Target, a putative zinc-binding protein from an unclassified member of the Methanomassiliicoccales (possibly one domain of it): MYIDEECNCNPGELMLFPCAGACNVGQLANDLTKEMTNRGIGKMACIAAVGGGGMMAINAAKGAKVILVVDGCPVGCARKILERNGIAPTLQVIVTDIGMKKTDTLSYSKEEMDKMFEYTLEKLRSVK

Starting binder, a nanobody: DVQLVESGGGLVQAGGSLRVSCAASGRTFLLMQIGWFRQAPGKEREFVAAISWGSGTKYYADSVKGRFTISRDSAKNTVYLQMNSLKPEDTAVYYCAAAEPSEHGIEIGEKDIDYWGQGTQVTVSS

Co-folded model of the target and the binder:
């Protein structure tokens, strides 16, 4: 059994942009998109490349059919980065919406990740 | 729910090529893996190939590596399996299969499959 990595230049049907903020909810948001990518559900993209004005990253995002942005808190930094660069996310999810409180630590529990994972999949099932 | 309809099966000579298709209808497939299993007479159904719809990641059984290519057409909600350099041992009923997201992908085994198609016969003659 092997995985064919034939072309990373193809935009995925589902591209994932995380907040990678220096807080528990931001790190959860980042790790959520990593896990979704590892499971083949979507393709994590570099939010920093978009924020830096990288045209390849911006054009790849514009080619995606569904763009999920995962922000840690209602400030919505990842969403704002996308919008400033002409990218309209299809769906935003926010980690604090599951009841998790933002702290300045970088840790979260497996239970919090599992809850956010299921919440995110539920929201995505509603996207056309 | 999801309905899967295979087409494109048939008789082909060894060394030849054939493309089978799986049209998916019903709900969105964004989060799903869609792929192919096959069952030869007297044998257990085995994984052939799969594609994760959201990421485009492709998976192949070792027995078909380099000979079969899986692809998708998002506009038609269809998955294709291009089978080249066919051998008599590729003779089987080919089943389209789809799975919701899980801890295990469909390439591991058929027990995680949520939806099956009816199957299409592929026969490779000498």
């Amino acid at each position: 059994m092997y995985i064919d990595e034939e072309c990373n230049c193809n935009p995925g049907e589902l591209m994932l942009f995380p907040c990678a903020g220096a807080c528990n909810v931001g790190q959860l948001a980042n790790d959520l998109t990593k896990e979704m990518t590892n499971r083949g559900i979507g393709k994590m993209a570099c939010i920093a490349a978009v924020g830096g004005g990288g045209m390849m990253a911006i054009n790849a995002a514009k080619g995606a059919k569904v763009i999920l942005v995962v922000d840690g808190c209602p400030v919505g930094c990842a969403r704002k980065i996308l919008e400033r660069n002409g990218i309209a996310p299809t769906l935003q999810v926010i980690v604090t919406d599951i009841g998790m409180k933002k702290t300045d630590t970088l840790s979260y529990s497996k239970e919090e990740m599992d809850k956010m994972f299921e919440y995110t999949l539920e929201k995505l099932r509603s996207v056309k | 729910d999801v309905q899967l309809v295979e087409s494109g099966g048939g008789l082909v000579q060894a060394g030849g090529s054939l493309r089978v298709s799986c049209a998916a209808s019903g709900r969105t497939f964004l989060l799903m893996q869609i792929g192919w299993f096959r069952q030869a007479p007297g044998k257990e159904r085995e994984f052939v190939a799969a594609i994760s719809w959201g990421s485009g990641t492709k998976y192949y059984a070792d027995s078909v590596k380099g000979r079969f290519t899986i692809s998708r057409d998002s506009a038609k909600n269809t998955v294709y399996l291009q089978m080249n350099s066919l051998k008599p041992e590729d003779t089987a009923v080919y089943y389209c299969a789809a799975a919701e997201p899980s801890e295990h992908g469909i390439e591991i085994g058929e027990k995680d499959i949520d939806y099956w198609g009816q199957g299409t016969q592929v026969t490779v003659s000498s």

Both chains are numbered sequentially, so the binder's numbers are not standard antibody numbering. Every structure and every binding outcome described here comes from a structure prediction model, not from an experiment.

In the starting model, the binder's CDR1 lies against a greasy part of the target: Leu30 sits on the target's Val66, and Leu31 on Leu121, Leu124 and Arg125. CDR2 runs along the loops around the target's Glu13 and Gly40, where Gly54 pairs backbone to backbone with Glu13 and Leu14. Ser55 hydrogen-bonds through its side chain to the backbone of Gly40. Framework residues Tyr60, Asp62 and Lys65 hold the target's first two residues, and CDR3 places Pro101 against Ile41 and Leu121. This binder is the first reference. Each step is compared with the reference of the moment, and replaces it only if predicted to bind better.

Step 1: Leu30→Lys

This swap is in CDR1, where the binder's Leu30 rests on the target's Val66. For binding to the target, Leu30→Lys is predicted to be detrimental, so the reference stays. The model doesn't settle on a placement for the new side chain. A likely reason is that a charged lysine is a poor partner for a greasy valine.

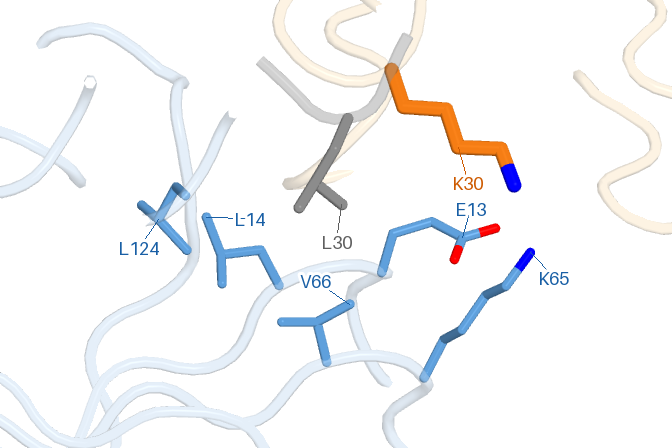
Leu30→Lys laid onto the earlier design's pose, with the old side chain gray, the new one orange, and target residues including Glu13, Val66 and Leu124 blue. Here and below, any dashes link polar atoms that lie close in one sampled model; the description keeps to bonds found in a majority of the models.

Step 2: Lys58→Gly

In CDR2, the binder's Lys58 makes only light contact with the target's Ile3, Asp4 and Glu6. With Lys58→Gly, binding to the target drops, per model, and the swap is not kept. No reliable new contacts are seen. Glycine removes a positive side chain from beside two acids, which may be the cost.

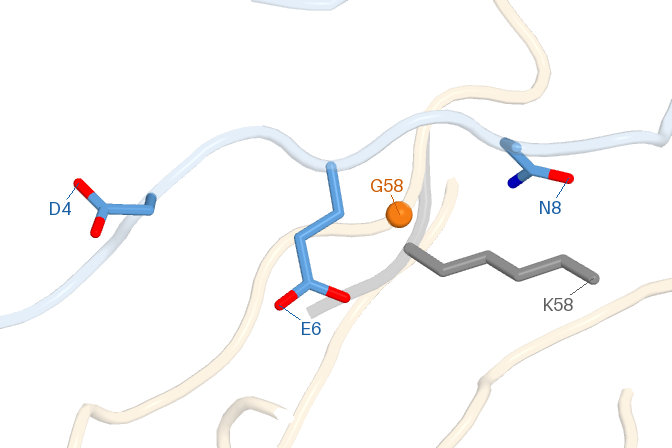
Lys58→Gly, with the target's Asp4, Glu6 and Asn8.

Step 3: Ser55→Asp

The binder's Ser55, in CDR2, bonds through its side chain to the backbone of the target's Gly40 and also lies against Gly42. The Ser55→Asp variant's predicted grip on the target is looser than before, and serine remains. The aspartate's position is uncertain. Perhaps this glycine-lined spot prefers a small, uncharged side chain.

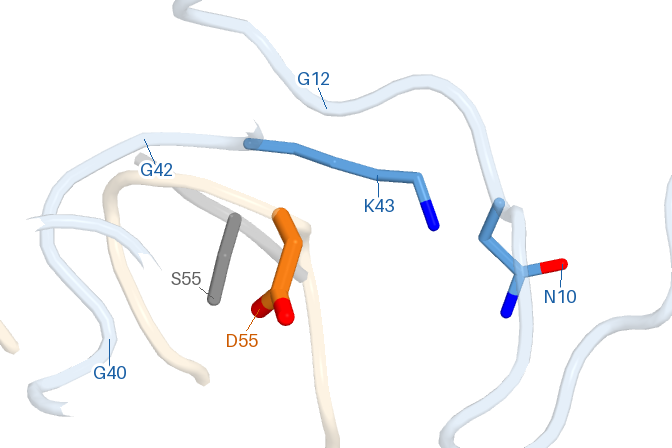
Ser55→Asp, with target residues including Gly40, Gly42 and Lys43.

Step 4: Thr28→Asp + Leu30→His + Trp53→Met + Ser55→Lys

Two of these swaps are in CDR1 and two in CDR2. Thr28 has no steady contact with the target, Leu30 covers Val66, Trp53 lies on Glu13, and Ser55 holds Gly40. The combined variant is predicted to be a weaker binder than the reference, which carries on unchanged. None of the four new side chains is placed with confidence, and the loss can't be assigned to any one of them.

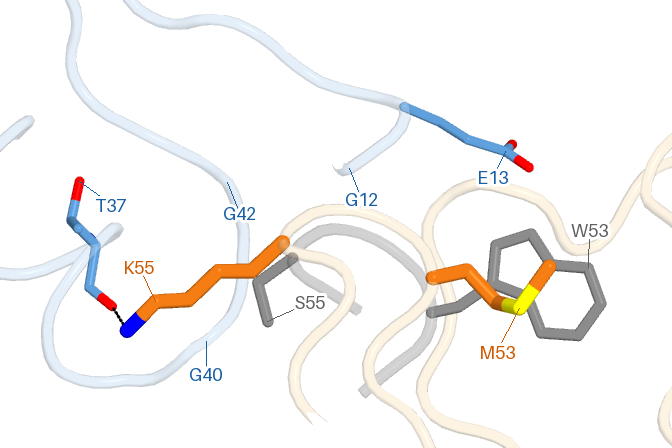
Ser55→Lys and Trp53→Met, with target residues including Glu13, Gly40 and Gly42.

Step 5: Leu30→Glu

Position 30 again, with leucine against the target's Val66. Carrying Leu30→Glu, the binder is, in relation to the reference, impaired in predicted binding, and leucine stays. The glutamate has no dependable placement. Lysine is also predicted to do worse here, so the likely problem is charge of either sign beside a greasy surface.

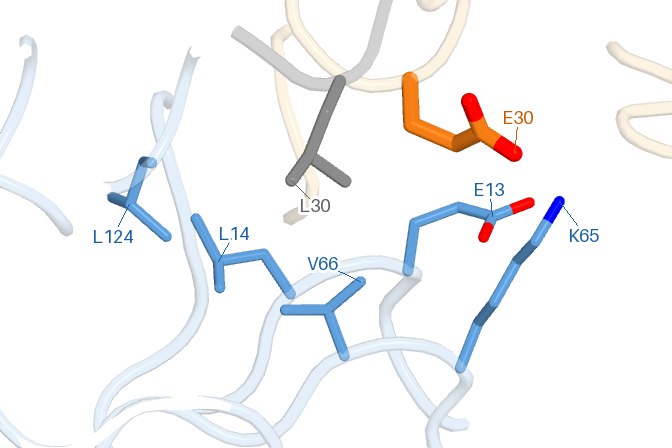
Leu30→Glu laid onto the earlier design's pose, with target residues including Glu13, Val66 and Leu124.

Step 6: Gly54→Arg

The binder's Gly54, in CDR2, has no side chain and pairs through its backbone with the target's Glu13 and Leu14. Gly54→Arg is predicted to be detrimental for binding, and the reference stands. The new contacts are unresolved. Arginine's bulk may not fit where the two backbones run so close.

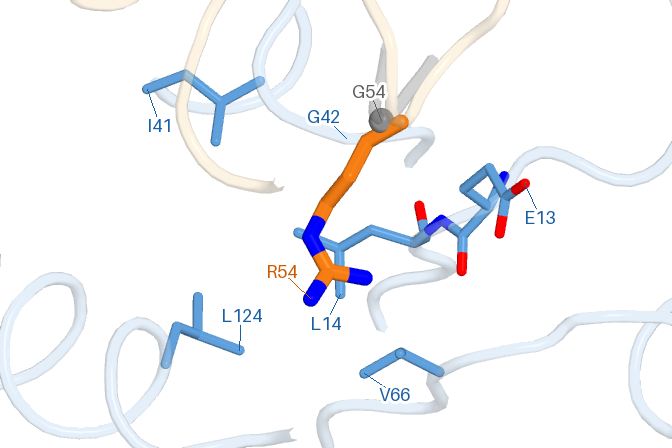
Gly54→Arg laid onto the earlier design's pose, with target residues including Glu13, Leu14 and Ile41.

Step 7: Thr28→Val

Thr28, in the binder's CDR1, has no lasting contact with the target. With Thr28→Val, predicted binding drops, and threonine is retained. Valine has no clear placement either, so the contacts don't explain the loss.

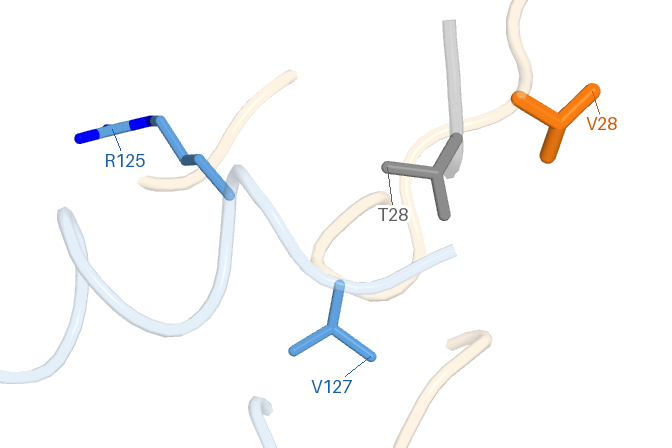
Thr28→Val, with the target's Arg125 and Val127.

Step 8: Glu103→Arg

In CDR3, the binder's Glu103 only grazes the target's Arg39. The Glu103→Arg variant's predicted grip on the target is tighter than before, and it becomes the new reference. Arg103 forms salt bridges with the target's Glu35 and Asp114, lies against Asp114 and Phe117, and bonds through its backbone to Arg39. Opposite charges probably drive the gain, outweighing the nearness of the target's own Arg39.

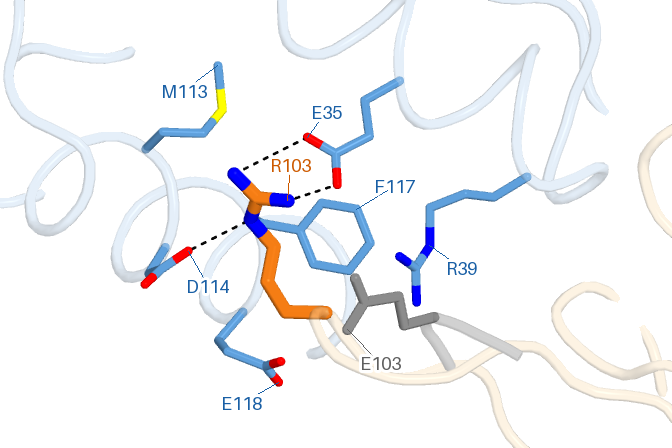
Glu103→Arg, with the old binder laid onto the new pose and target residues including Glu35, Asp114 and Phe117.

Step 9: Arg27→Lys

The binder's Arg27, in CDR1, sits near the target's Arg125, a like charge. The Arg27→Lys variant is predicted to be about the same as the reference in binding, so it isn't carried forward. Lys27 has no steady contact with the target. Both residues are positive, which fits so small an effect.

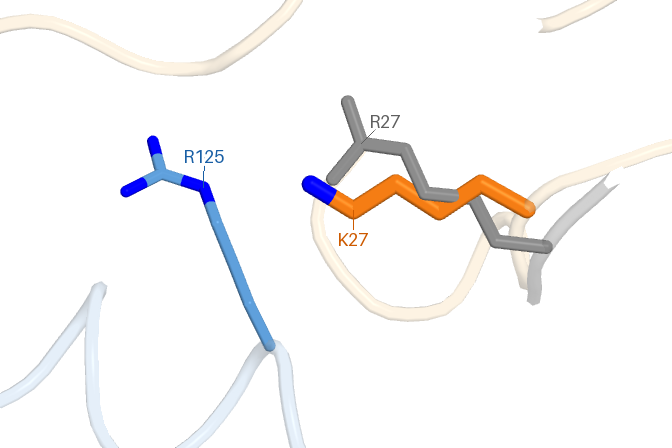
Arg27→Lys, with the target's Arg125.

Step 10: Leu30→Arg + Gly56→Arg + Thr57→Ile + Ser102→Val

These swaps span all three CDRs. Leu30 now covers the target's Glu13 and Val66, Gly56 bonds through its backbone to Asn8, Thr57 lies on Glu5, and Ser102 bonds through its backbone to Arg39. Carrying all four, the binder is, in relation to the reference, severely impaired in predicted binding, and none is kept. The new side chains aren't reliably placed. Another charge at position 30 may contribute, but the group can't be separated.

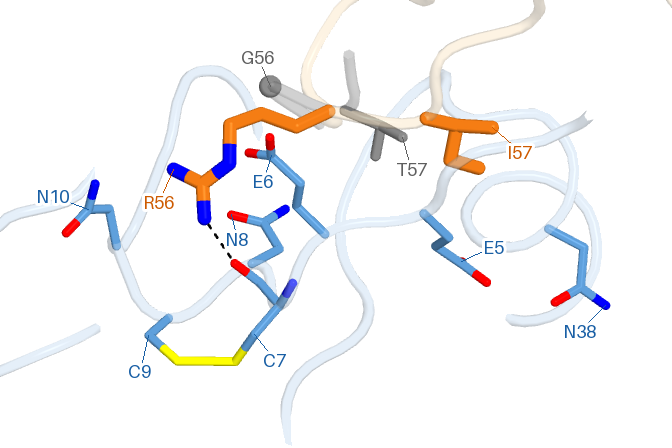
Gly56→Arg and Thr57→Ile, with target residues including Glu5, Asn8 and Asn38.

Step 11: Thr57→Arg

The binder's Thr57, in CDR2, lies against the target's Glu5. For binding to the target, Thr57→Arg is predicted to be beneficial, and it joins the reference. Arg57 forms a salt bridge with Glu5, lies on Ile3, and bonds through its side chain to the backbones of Thr37 and Asn38. A long positive side chain facing an acid is the likely advantage, despite some hydrogen bonds lost elsewhere.

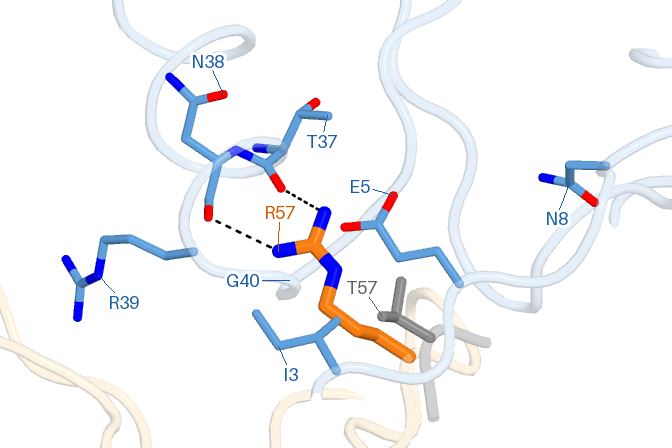
Thr57→Arg, with target residues including Ile3, Glu5, Thr37 and Asn38.

Step 12: Arg27→Thr + Leu30→Gly + Gly54→Ala + Gly105→Ser

Arg27 is near the target's Arg125, Leu30 covers Glu13 and Val66, Gly54 pairs with the backbones of Glu13 and Leu14, and Gly105, in CDR3, just brushes Arg39. With the four together, binding drops sharply, per model, and the reference is untouched. No new contact can be trusted. Losing the leucine's greasy surface could matter, but the swaps aren't tested apart.

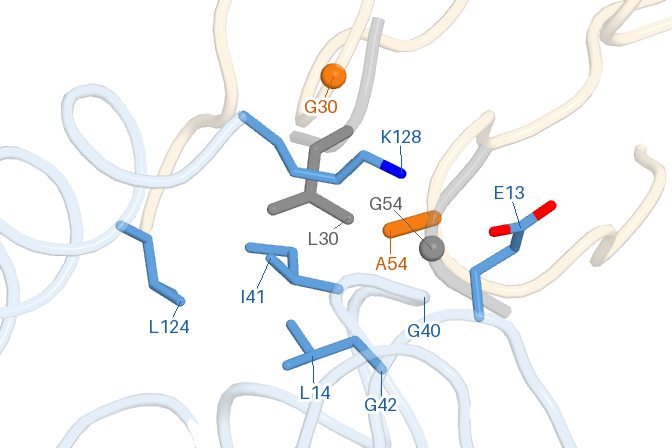
Gly54→Ala and Leu30→Gly, with target residues including Glu13, Leu14 and Gly40.

Step 13: Leu31→Ile + Lys58→Arg + Ser102→Thr + Gly105→Pro

Leu31 sits on the target's Leu121, Leu124 and Arg125. Lys58 pairs by backbone with Asp4, Ser102 bonds through its backbone to Arg39, and Gly105 barely reaches Arg39. The combined variant's predicted grip is tighter than before, and all four swaps enter the reference. Ile31 adds contact with Ile41, Arg58 gains a salt bridge with Asp4, Thr102 keeps its backbone bond, and Pro105 lies on Arg39. The new charge pair is a plausible contributor, though the gain belongs to the group.

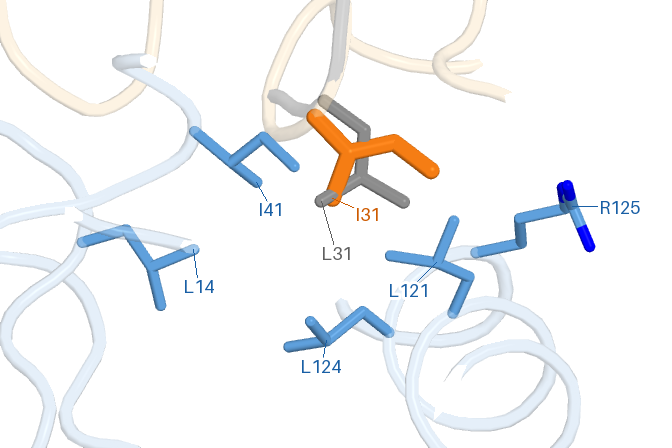
Leu31→Ile, with target residues including Ile41, Leu121 and Leu124.

Step 14: Ser55→Ile

Ser55 still bonds through its side chain to the backbone of the target's Gly40. The Ser55→Ile variant is predicted to be a weaker binder than the reference, and serine stays. Ile55 touches Gly40, Gly42 and Lys43, but its side chain can't hydrogen-bond, which probably costs more than the added contact returns. Arg57 also loses its bonds to Thr37 and Asn38.

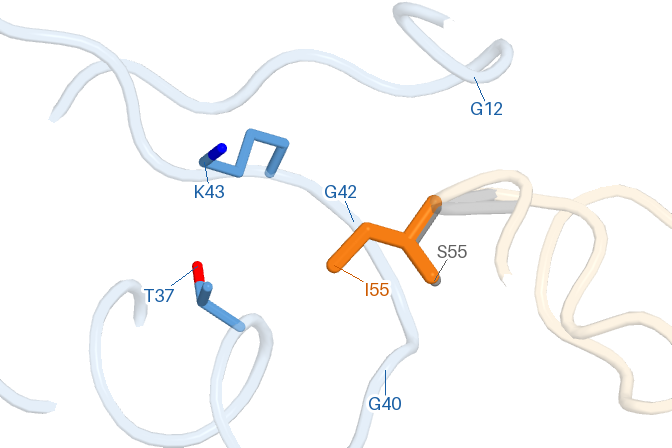
Ser55→Ile, with target residues including Gly40, Gly42 and Lys43.

Step 15: Pro101→Gly

The binder's Pro101, in CDR3, lies against the target's Ile41 and Leu121. Carrying Pro101→Gly, the binder is, in relation to the reference, impaired in predicted binding, and proline remains. Gly101 scarcely meets Arg39 and Ile41, and the whole pose shifts. Glycine offers no side chain to cover the greasy pair, a likely part of the loss.

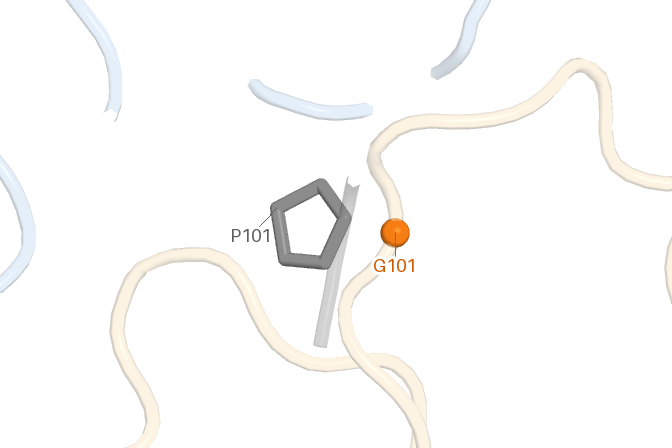
Pro101→Gly, with the old binder laid onto the new pose and no target residue close enough to be drawn.

Step 16: Arg103→Glu

Arg103 holds the target's Glu35 and Asp114 by salt bridges. Arg103→Glu, which restores the starting residue, is predicted to be detrimental, and arginine is kept. Glu103 bonds through its backbone to Arg39 but now sits near Asp114 with the same charge. Repulsion in place of attraction is the probable cause.

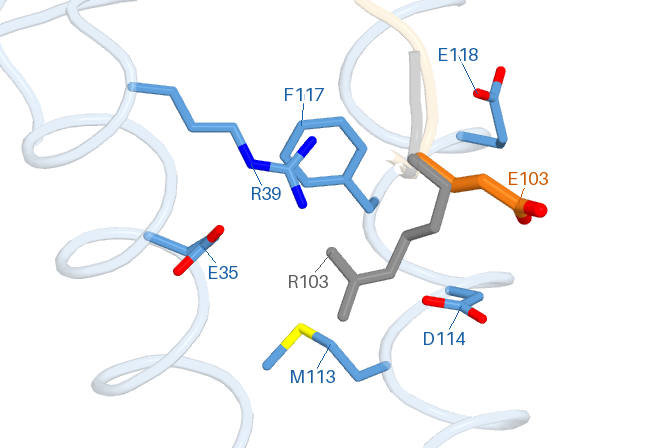
Arg103→Glu, with target residues including Glu35, Asp114 and Phe117.

Step 17: Ser55→Asp

This swap returns on the newer reference, where Ser55 makes the same contacts with the target's Gly40 and Gly42. With Ser55→Asp, binding again drops, per model, and the reference holds. Asp55 pairs with Gly40 through its backbone and touches Lys43, yet the serine side chain's bond to Gly40 is gone. That loss may outweigh the nearby opposite charge.

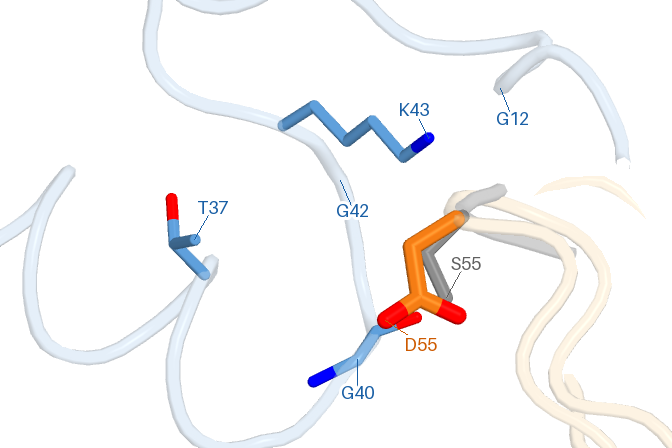
Ser55→Asp on the newer reference, with target residues including Gly40, Gly42 and Lys43.

Step 18: His104→Lys

In CDR3, the binder's His104 makes slight contact with the target's Arg39 and Lys110. The His104→Lys variant's predicted grip on the target is tighter than before, and it becomes the reference. Lys104 bonds to Arg39 through its backbone, while neighboring Arg103 gains a backbone bond to Arg39 and contact with Met113. The lysine's own charge has no evident partner, so the contacts only partly explain the gain.

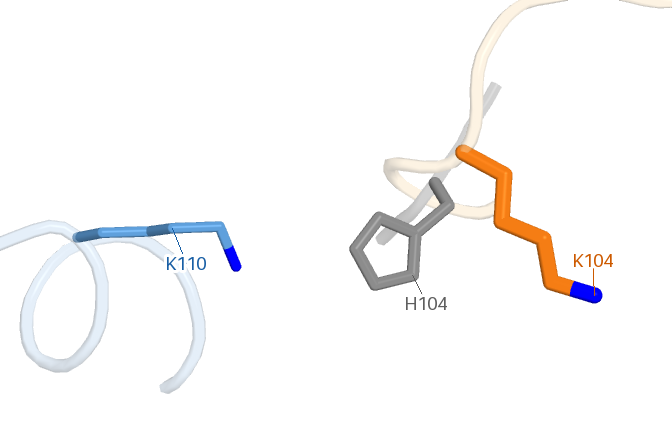
His104→Lys, with the target's Lys110.

What this target wants

The last reference is the best design overall, predicted to bind far better than the starting binder: DVQLVESGGGLVQAGGSLRVSCAASGRTFLIMQIGWFRQAPGKEREFVAAISWGSGRRYYADSVKGRFTISRDSAKNTVYLQMNSLKPEDTAVYYCAAAEPTRKPIEIGEKDIDYWGQGTQVTVSS

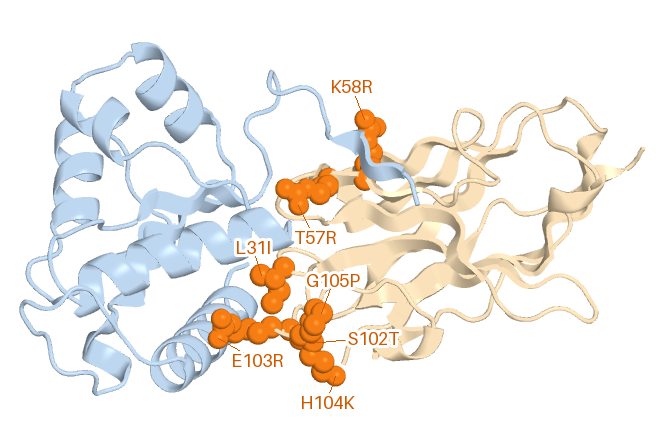
The whole final complex, with the target pale blue, the binder pale orange, and the side chains that differ from the start shown as orange spheres.

The predictions favor positive side chains where the target is acidic. Arg103, facing Glu35 and Asp114, has the firmest support, since the swap is favorable in one direction and unfavorable in the other. Arg57, against Glu5, also gains on its own. At position 58, removing lysine hurts, while arginine's benefit opposite Asp4 is seen only within a group.

They also favor greasy contact from CDR1 and CDR3. Leu30 should stay: lysine and glutamate each do worse alone, and histidine, arginine and glycine appear only in losing groups. Pro101 is better than glycine against Ile41 and Leu121. Ile31 suits its greasy pocket, but its separate value is untested, as is that of Thr102 and Pro105.

Along the Glu13 to Gly42 stretch, small residues do best. Ser55 outperforms aspartate and isoleucine, and lysine fails there in a group. Gly54 is better than arginine, with alanine seen only in a losing group.

Some preferences lack a clear cause. Thr28 is favored over valine and Lys104 over histidine, while arginine and lysine are nearly interchangeable at position 27. The swaps to avoid, then, are charge at position 30, bulk at 54, replacement of Ser55, and a negative residue at 103.